Mutations in a nanobody modeled against a Psychrobacter VRR-NUC domain-containing protein

Target sequence: MPAKSEDDIQISIIKWAVLQKYKGRTLDYYIVHVPNGGYRKGREGAKLKRMGVQAGYPDLILDIPKGGYHGLRIELKKPKGSVTRDNQKQRIAALIDEGYYAEVCKGFQDTTQTIKRYMAGELLITDKQGEYCD

Starting nanobody (VHH) sequence: QVQLQESGGGLVQAGGSLRLSCAASGTTVSFPVSGWYRQAPGKQREWVAGINNGGGANYADFVKGRFTISRDNAKNTVFLQMNSLKPEDTAVYYCNRPYREGWRIVAPWGKGTQVTVSS

The two are predicted to dock like this:
Amino acid sequence: MPAKSEDDIQISIIKWAVLQKYKGRTLDYYIVHVPNGGYRKGREGAKLKRMGVQAGYPDLILDIPKGGYHGLRIELKKPKGSVTRDNQKQRIAALIDEGYYAEVCKGFQDTTQTIKRYMAGELLITDKQGEYCD
Amino acid sequence: QVQLQESGGGLVQAGGSLRLSCAASGTTVSFPVSGWYRQAPGKQREWVAGINNGGGANYADFVKGRFTISRDNAKNTVFLQMNSLKPEDTAVYYCNRPYREGWRIVAPWGKGTQVTVSS
């Protein structure tokens, strides 16, 4: 079976989030996709940049504060063969400095487990202390 | 490398107050987020309160209204003011102060301070 794309993995994450209850809604209500996935050239790319599209911004935003963090930001990657780019690293570092939990997550399971731990406040207890995905 | 030291624990009667401190040494790093956790015997460690570098704080439901987290950035120290203590608050209290190393989070733990609340 061919490996799932990042888009397919993200669709699966949103389908999972629709099934998670939070404060009278489902969790997907609080998850926003940042559409950074494709290249646009010329006039259309320039317009998107003027509209505030930010290269390297993490793919997913979770707008619920937990554990002292302002929110969760996830750069989604395929489980194998993926590389975190310099602009993605720079954006993640800036978000961490501002008190967001920002992380690279590889695949469906890593991402949904990270979201679950974040929502439980467990990221400060059981997270990837001293260990990084790359 | 970063060392965290909790202090301020002790034995106190129910209804009493304690103020915990968590000092960081061996570093000048900024901690954008800091949190207090506790672990009672035979139980999993649980989150109590968290604070960001702007002073925004949030609390677990079971302690909200009795505890106040605060920070002193000049002393690189985070505090937990615990009022109206109950026997159920008996636990070892830990601080955890994540900080950025490169583009990743490093999340050191302190050694803990014992809080014992007698009835």

The site combines a target helix bearing K89, I92, A93, I96 and D97 with the G67–H70 loop and the loop around I125. Initially, binder R100 and W103 in CDR3 meet the helix, while binder I105 lies against target I96 and Y101. CDR1, CDR2 and framework W47 cover the G67–H70 loop, and framework Y37 and W109 contact target I125. Numbering is sequential along each chain and follows no antibody scheme.

All complexes here are computer models, and the binding outcomes drawn from them are predictions rather than measurements. Mutations are in the binder, and each variant is compared with the parent, the best design up to that point.

N52Q, in CDR2, is predicted to improve binding. The asparagine contacts and hydrogen bonds to target H70. Glutamine stays against that ring but bonds to the backbone of target G68 instead, and binder P32 gains contact with target D97. The extra methylene probably lets the amide reach backbone left accessible by the glycine. This variant becomes the parent.

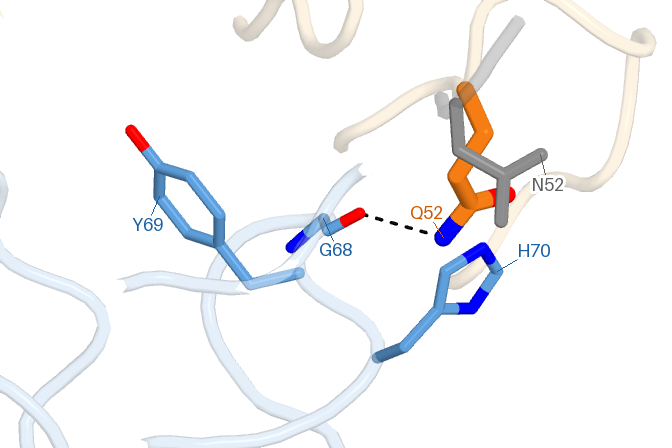
N52Q beside target G68, Y69 and H70, with the old side chain gray, the new one orange and target residues blue. Here and below, any dashes link polar atoms that lie close in one sampled model; the text counts only contacts that most of the models share.

For N96H+P98E, in CDR3, the predicted effect is strongly negative. Binder N96 has no stable target contact in the parent, and P98 only grazes target Y69. The variant cannot be placed reliably on the target. Putting a charge near this hydrophobic surface may be costly, but the two mutations cannot be separated.

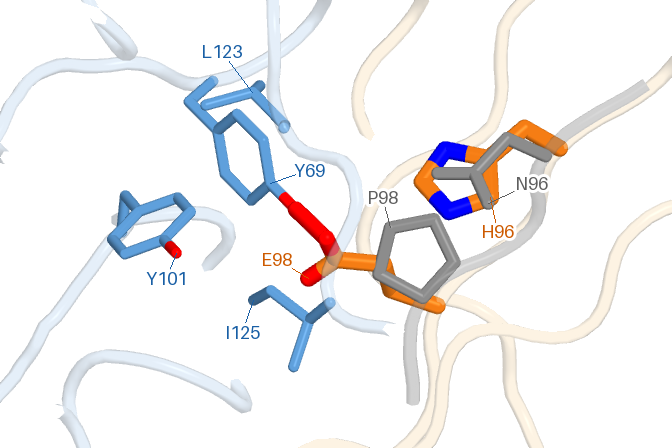
N96H+P98E with target Y69, Y101, L123 and I125.

E101I leaves predicted binding essentially unchanged. Neither glutamate nor isoleucine at this CDR3 position makes a lasting target contact, which may explain why exchanging a charge for a hydrophobic group matters so little. The parent is retained.

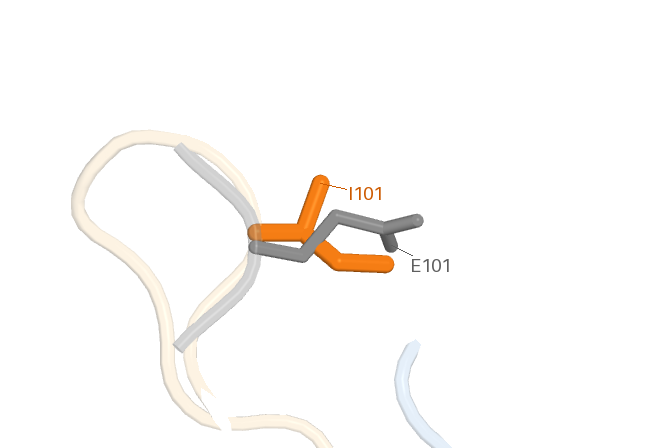
E101I, with no target residue close enough to be drawn.

N96Y+P98A has a positive predicted effect. Where asparagine made no stable contact, binder Y96 hydrogen bonds to the backbone of target G67 and rests against target L123. Binder A98 sits more closely against target Y69 than proline did, and binder I105 also reaches that ring, although binder N58 loses its bond to the target G68 backbone. Tyrosine plausibly bridges the two target loops, but alanine may contribute too. Both mutations are carried forward.

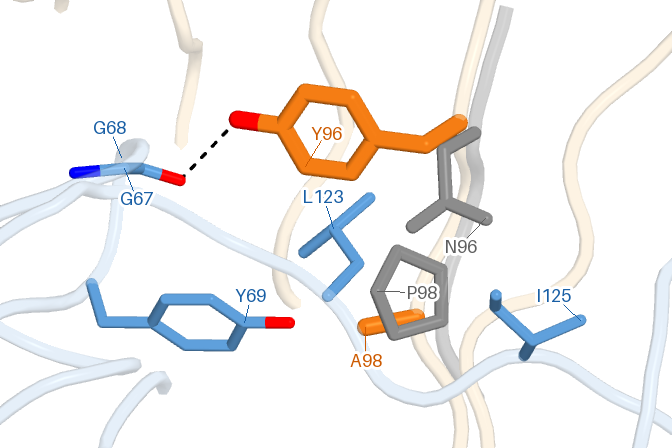
N96Y+P98A with target G67, G68, Y69, L123 and I125.

W103D+V106H, in CDR3, is predicted to impair binding. Binder W103 spans target T84, K89, I92 and V104, of which aspartate keeps only K89. Binder H106 brushes target I125, where valine had no persistent contact. Lost hydrophobic coverage is a likely cost, even with a lysine near the new acid, and the parent stands.

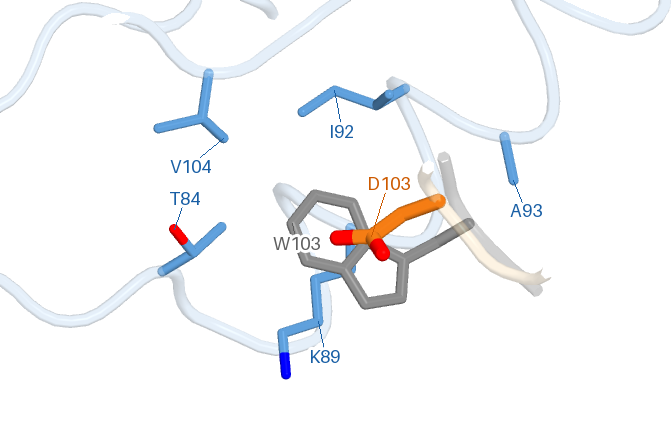
W103D with target T84, K89, I92, A93 and V104.

The predicted effect of P32Y+Y96E is strongly negative. In CDR1, tyrosine exchanges the proline's contact with target D97 for target Y69, I96 and G99. Binder E96 lies against target L123 and L124, without the tyrosine's bond to the G67 backbone. The binder shifts, separating its V33 from target G99 and its I105 from target Y69. Either bulk at position 32 or a carboxylate among leucines could be responsible.

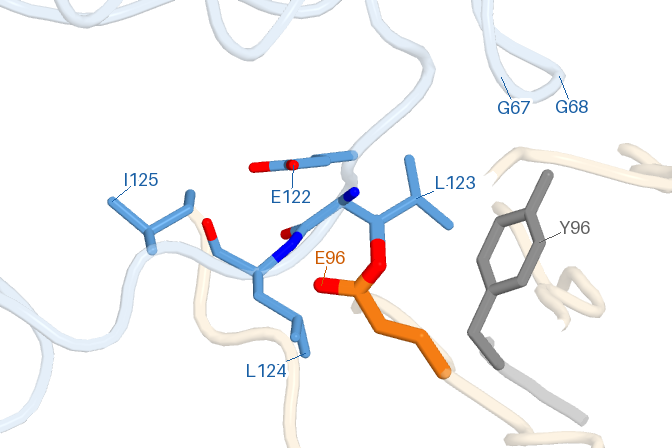
Y96E with target G67, G68, E122, L123, L124 and I125.

With W103T alone, the predicted effect is negative. Threonine keeps target K89 and I92 but does not reach T84 or V104. Binder A98 also leaves target Y69, while binder N58 recovers its bond to the target G68 backbone. This single mutation shows that tryptophan itself matters in the models, probably because its broad ring covers more of the patch.

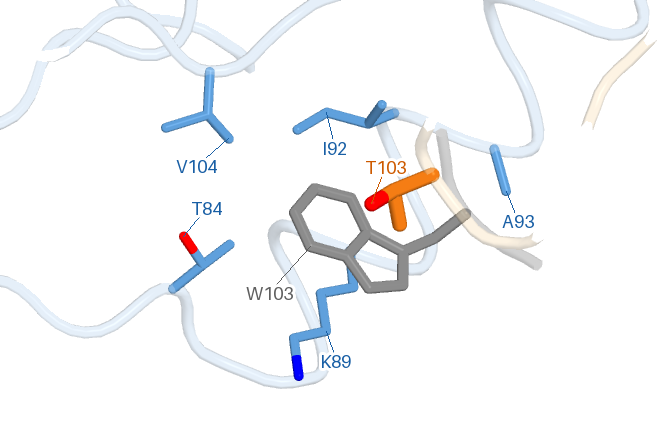
W103T with target T84, K89, I92, A93 and V104.

G102R+R104W, in CDR3, makes little predicted difference. Binder R102, like glycine, only skims target A93, and it also brushes target Y132. Binder W104 replaces the arginine's salt bridge to target D134 with contact against Y132. Binder W103 meets that tyrosine too, and the binder I105 backbone bonds to target T126. Gains and losses appear to cancel, and neither mutation is kept.

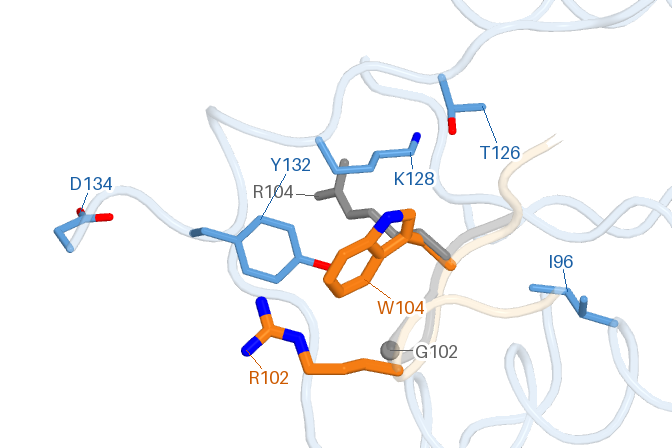
G102R+R104W with target I96, T126, K128, Y132 and D134.

For P32L+Q52F, the predicted effect is about neutral. Binder L32 adds target I96 to the existing D97 contact. Binder F52 lies against target H70, E98 and G99, but cannot make the glutamine's bond to the G68 backbone. Binder N58 now bonds to the target G67 and G68 backbone, perhaps compensating. Binder Y96 gains target I125, while binder V33 and A98 lose target G99 and Y69, respectively. The parent is unchanged.

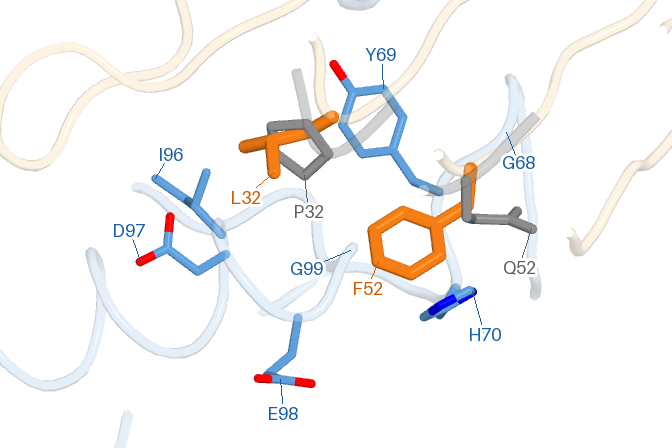
P32L+Q52F with target G68, Y69, H70, I96, D97, E98 and G99.

N58Y+G102D is predicted to improve binding. In CDR2, N58 makes only marginal contact with target G68, whereas tyrosine covers target P65, G68 and H70 and hydrogen bonds to H70. Binder Q52 adds bonds to that histidine and the target G99 backbone. Binder D102 remains at the fringe of target A93. The contacts point to the tyrosine, whose ring and hydroxyl suit this partly polar loop, although it is not tested alone. The pair enters the parent.

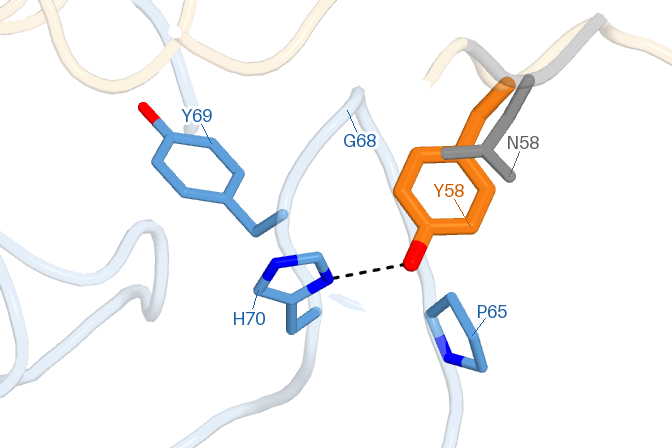
N58Y with target P65, G68, Y69 and H70.

W103F+R104Y is predicted to impair binding severely. In the parent, binder W103 covers target T84, K89, I92 and V104, while binder R104 now only grazes target I96 and Y132. The variant has no dependable placement. Since an aromatic residue at binder position 104 was tolerated earlier, losing tryptophan is the likelier cause, though this remains an inference.

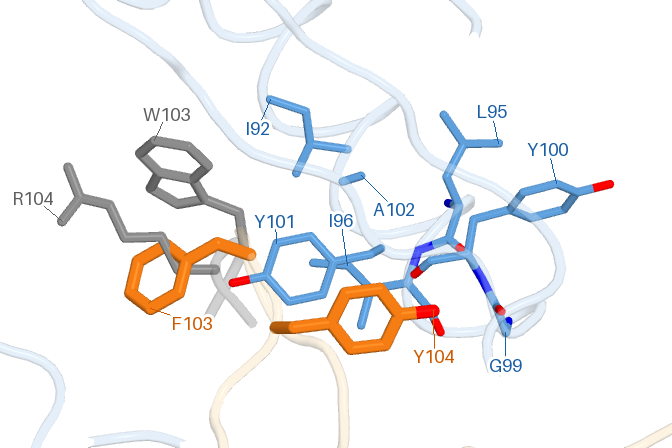
W103F+R104Y laid onto the parent's pose, with target I92, L95, I96, G99, Y100, Y101 and A102.

R100F+V106I, in CDR3, has a strongly negative predicted effect. Binder R100 lies along target A93 and I96 and forms a salt bridge with D97, while binder V106 lightly touches target T126 and Y132. No convincing complex emerges for the variant. Phenylalanine cannot pair with the aspartate, which seems a greater disturbance than slightly enlarging a peripheral valine.

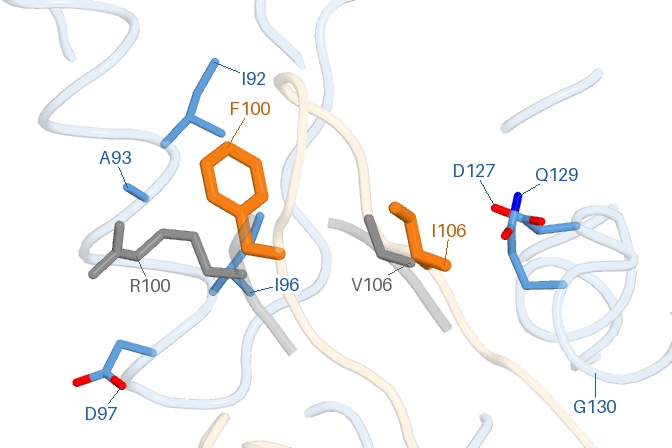
R100F+V106I with target I92, A93, I96, D97, D127, Q129 and G130.

The predicted effect of A98I+R100L is strongly negative. The parent has binder A98 against target Y69 and binder R100 paired with target D97, but the variant's position on the target is unresolved. Leucine offers hydrophobic surface without the arginine's charge, and a branched residue at 98 may crowd Y69. Either could account for the result.

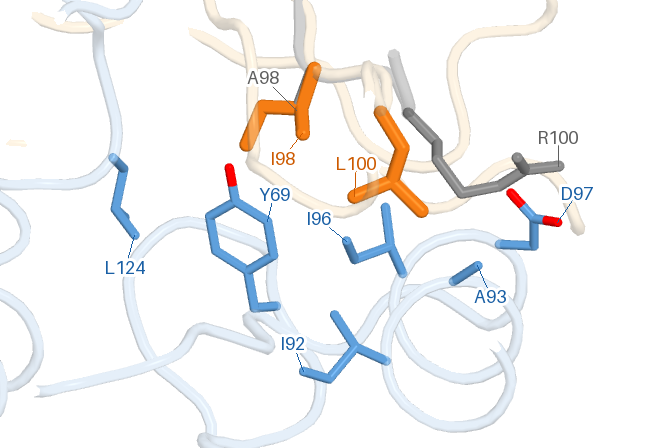
A98I+R100L laid onto the parent's pose, with target Y69, I92, A93, I96, D97 and L124.

P32V+E101I is predicted to improve binding. Binder P32 contacts target I96 and D97 in the parent, and valine keeps only I96. Binder I101 remains away from the target. Elsewhere, framework R45 bonds to the target E122 backbone and binder V106 meets target K128, while binder V33, A98 and W103 lose target G99, Y69 and T84, respectively. The earlier neutrality of E101I suggests a role for valine, but that was on a different parent, and the local contacts do not explain the gain. Both mutations are adopted.

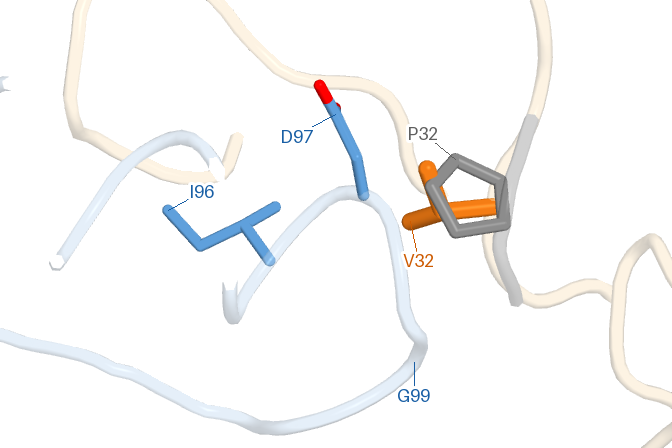
P32V with target I96, D97 and G99.

For I105F+A107P, in CDR3, the predicted effect is strongly negative. Binder F105 retains target I96 and Y101 and adds Y69. The backbone of binder A107 hydrogen bonds with target T126, whereas proline only skims L123, L124 and T126. Binder W103 regains target T84, but binder R45, Q52 and Y58 lose interactions with target E122, G99 and P65, respectively. Proline has no backbone NH to donate, a plausible cause, although the larger ring at 105 may also unsettle the fit.

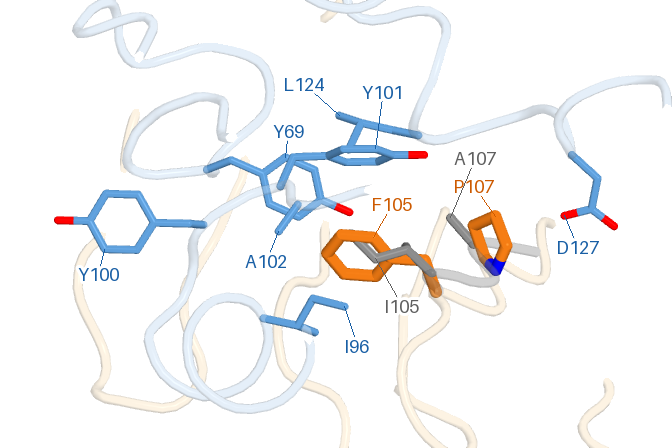
I105F+A107P with target Y69, I96, Y100, Y101, A102, L124 and D127.

Y96N+W103Y is predicted to impair binding. Returning to asparagine removes the bond to the target G67 backbone and the contact with target I125. Binder Y103 keeps target K89 and I92 and adds V104. The binder moves, bringing its R104 to target Y132 and its W109 to target L124, while its Y37 and R45 lose their hold on the target E122–I125 stretch. This is consistent with Y96 steadying the framework side of the interface, though the change at 103 may share the cost.

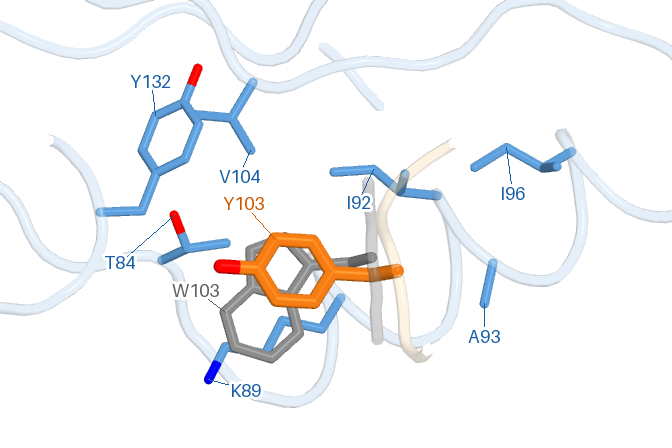
W103Y with target T84, K89, I92, A93, I96, V104 and Y132.

R100Q+W103K has a strongly negative predicted effect, and the variant cannot be positioned with confidence. Glutamine lacks the charge that pairs binder R100 with target D97. Lysine replaces the ring lying against target K89 and I92 with a positive charge that K89 may repel. Both main attachments to the helix are probably weakened together.

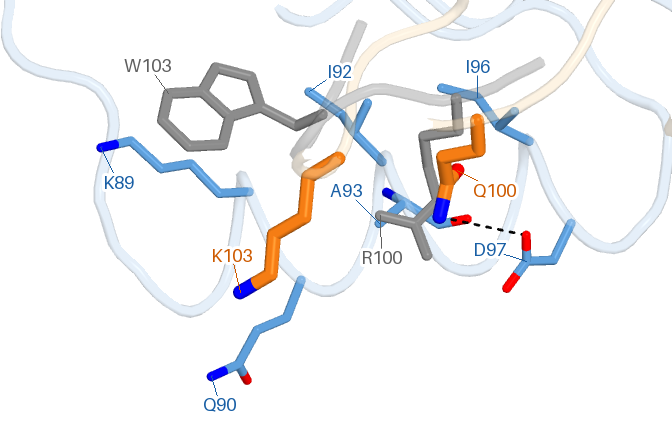
R100Q+W103K with target K89, Q90, I92, A93, I96 and D97.

The best design overall carries P32V+N52Q+N58Y+Y96 and A98 from the N96Y+P98A variant, together with E101I+G102D. Its predicted binding is much better than that of the starting nanobody, and its interface is modeled with confidence.

Final sequence: QVQLQESGGGLVQAGGSLRLSCAASGTTVSFVVSGWYRQAPGKQREWVAGIQNGGGAYYADFVKGRFTISRDNAKNTVFLQMNSLKPEDTAVYYCYRAYRIDWRIVAPWGKGTQVTVSS

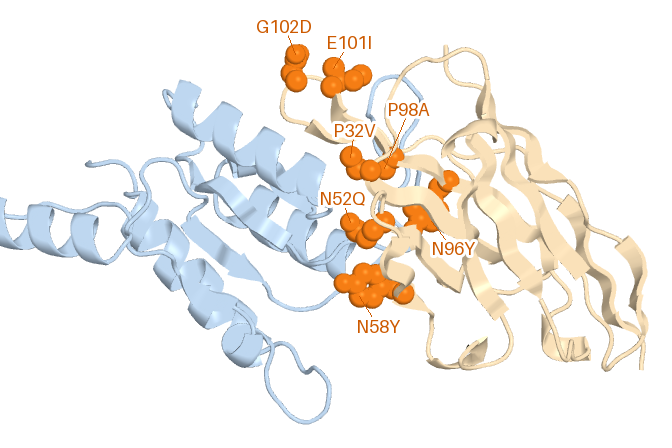
The final complex, with the target pale blue, the binder pale orange and side chains that differ from the start as orange spheres.

At the target helix, the predictions favor arginine at binder position 100, lying along A93 and I96 and pairing with D97, and tryptophan at binder position 103, covering K89 and I92. Every variant replacing either fares worse, although only W103T isolates the effect. Binder V32 and I105 add compact hydrophobic contacts with target I96.

Along the target's P65–H70 loop, the models favor side chains that combine surface contact with hydrogen bonding: glutamine at binder position 52 and tyrosine at 58 and 96. Y96 also reaches target I125, beside framework Y37 and W109, while the binder A107 backbone bonds with target T126. Binder positions 101 and 102 make little contact and appear more permissive. The predictions argue against removing the charge at binder position 100, replacing the tryptophan at 103 or the tyrosine at 96, and, more tentatively, placing bulky or charged residues at 98 or proline at 107.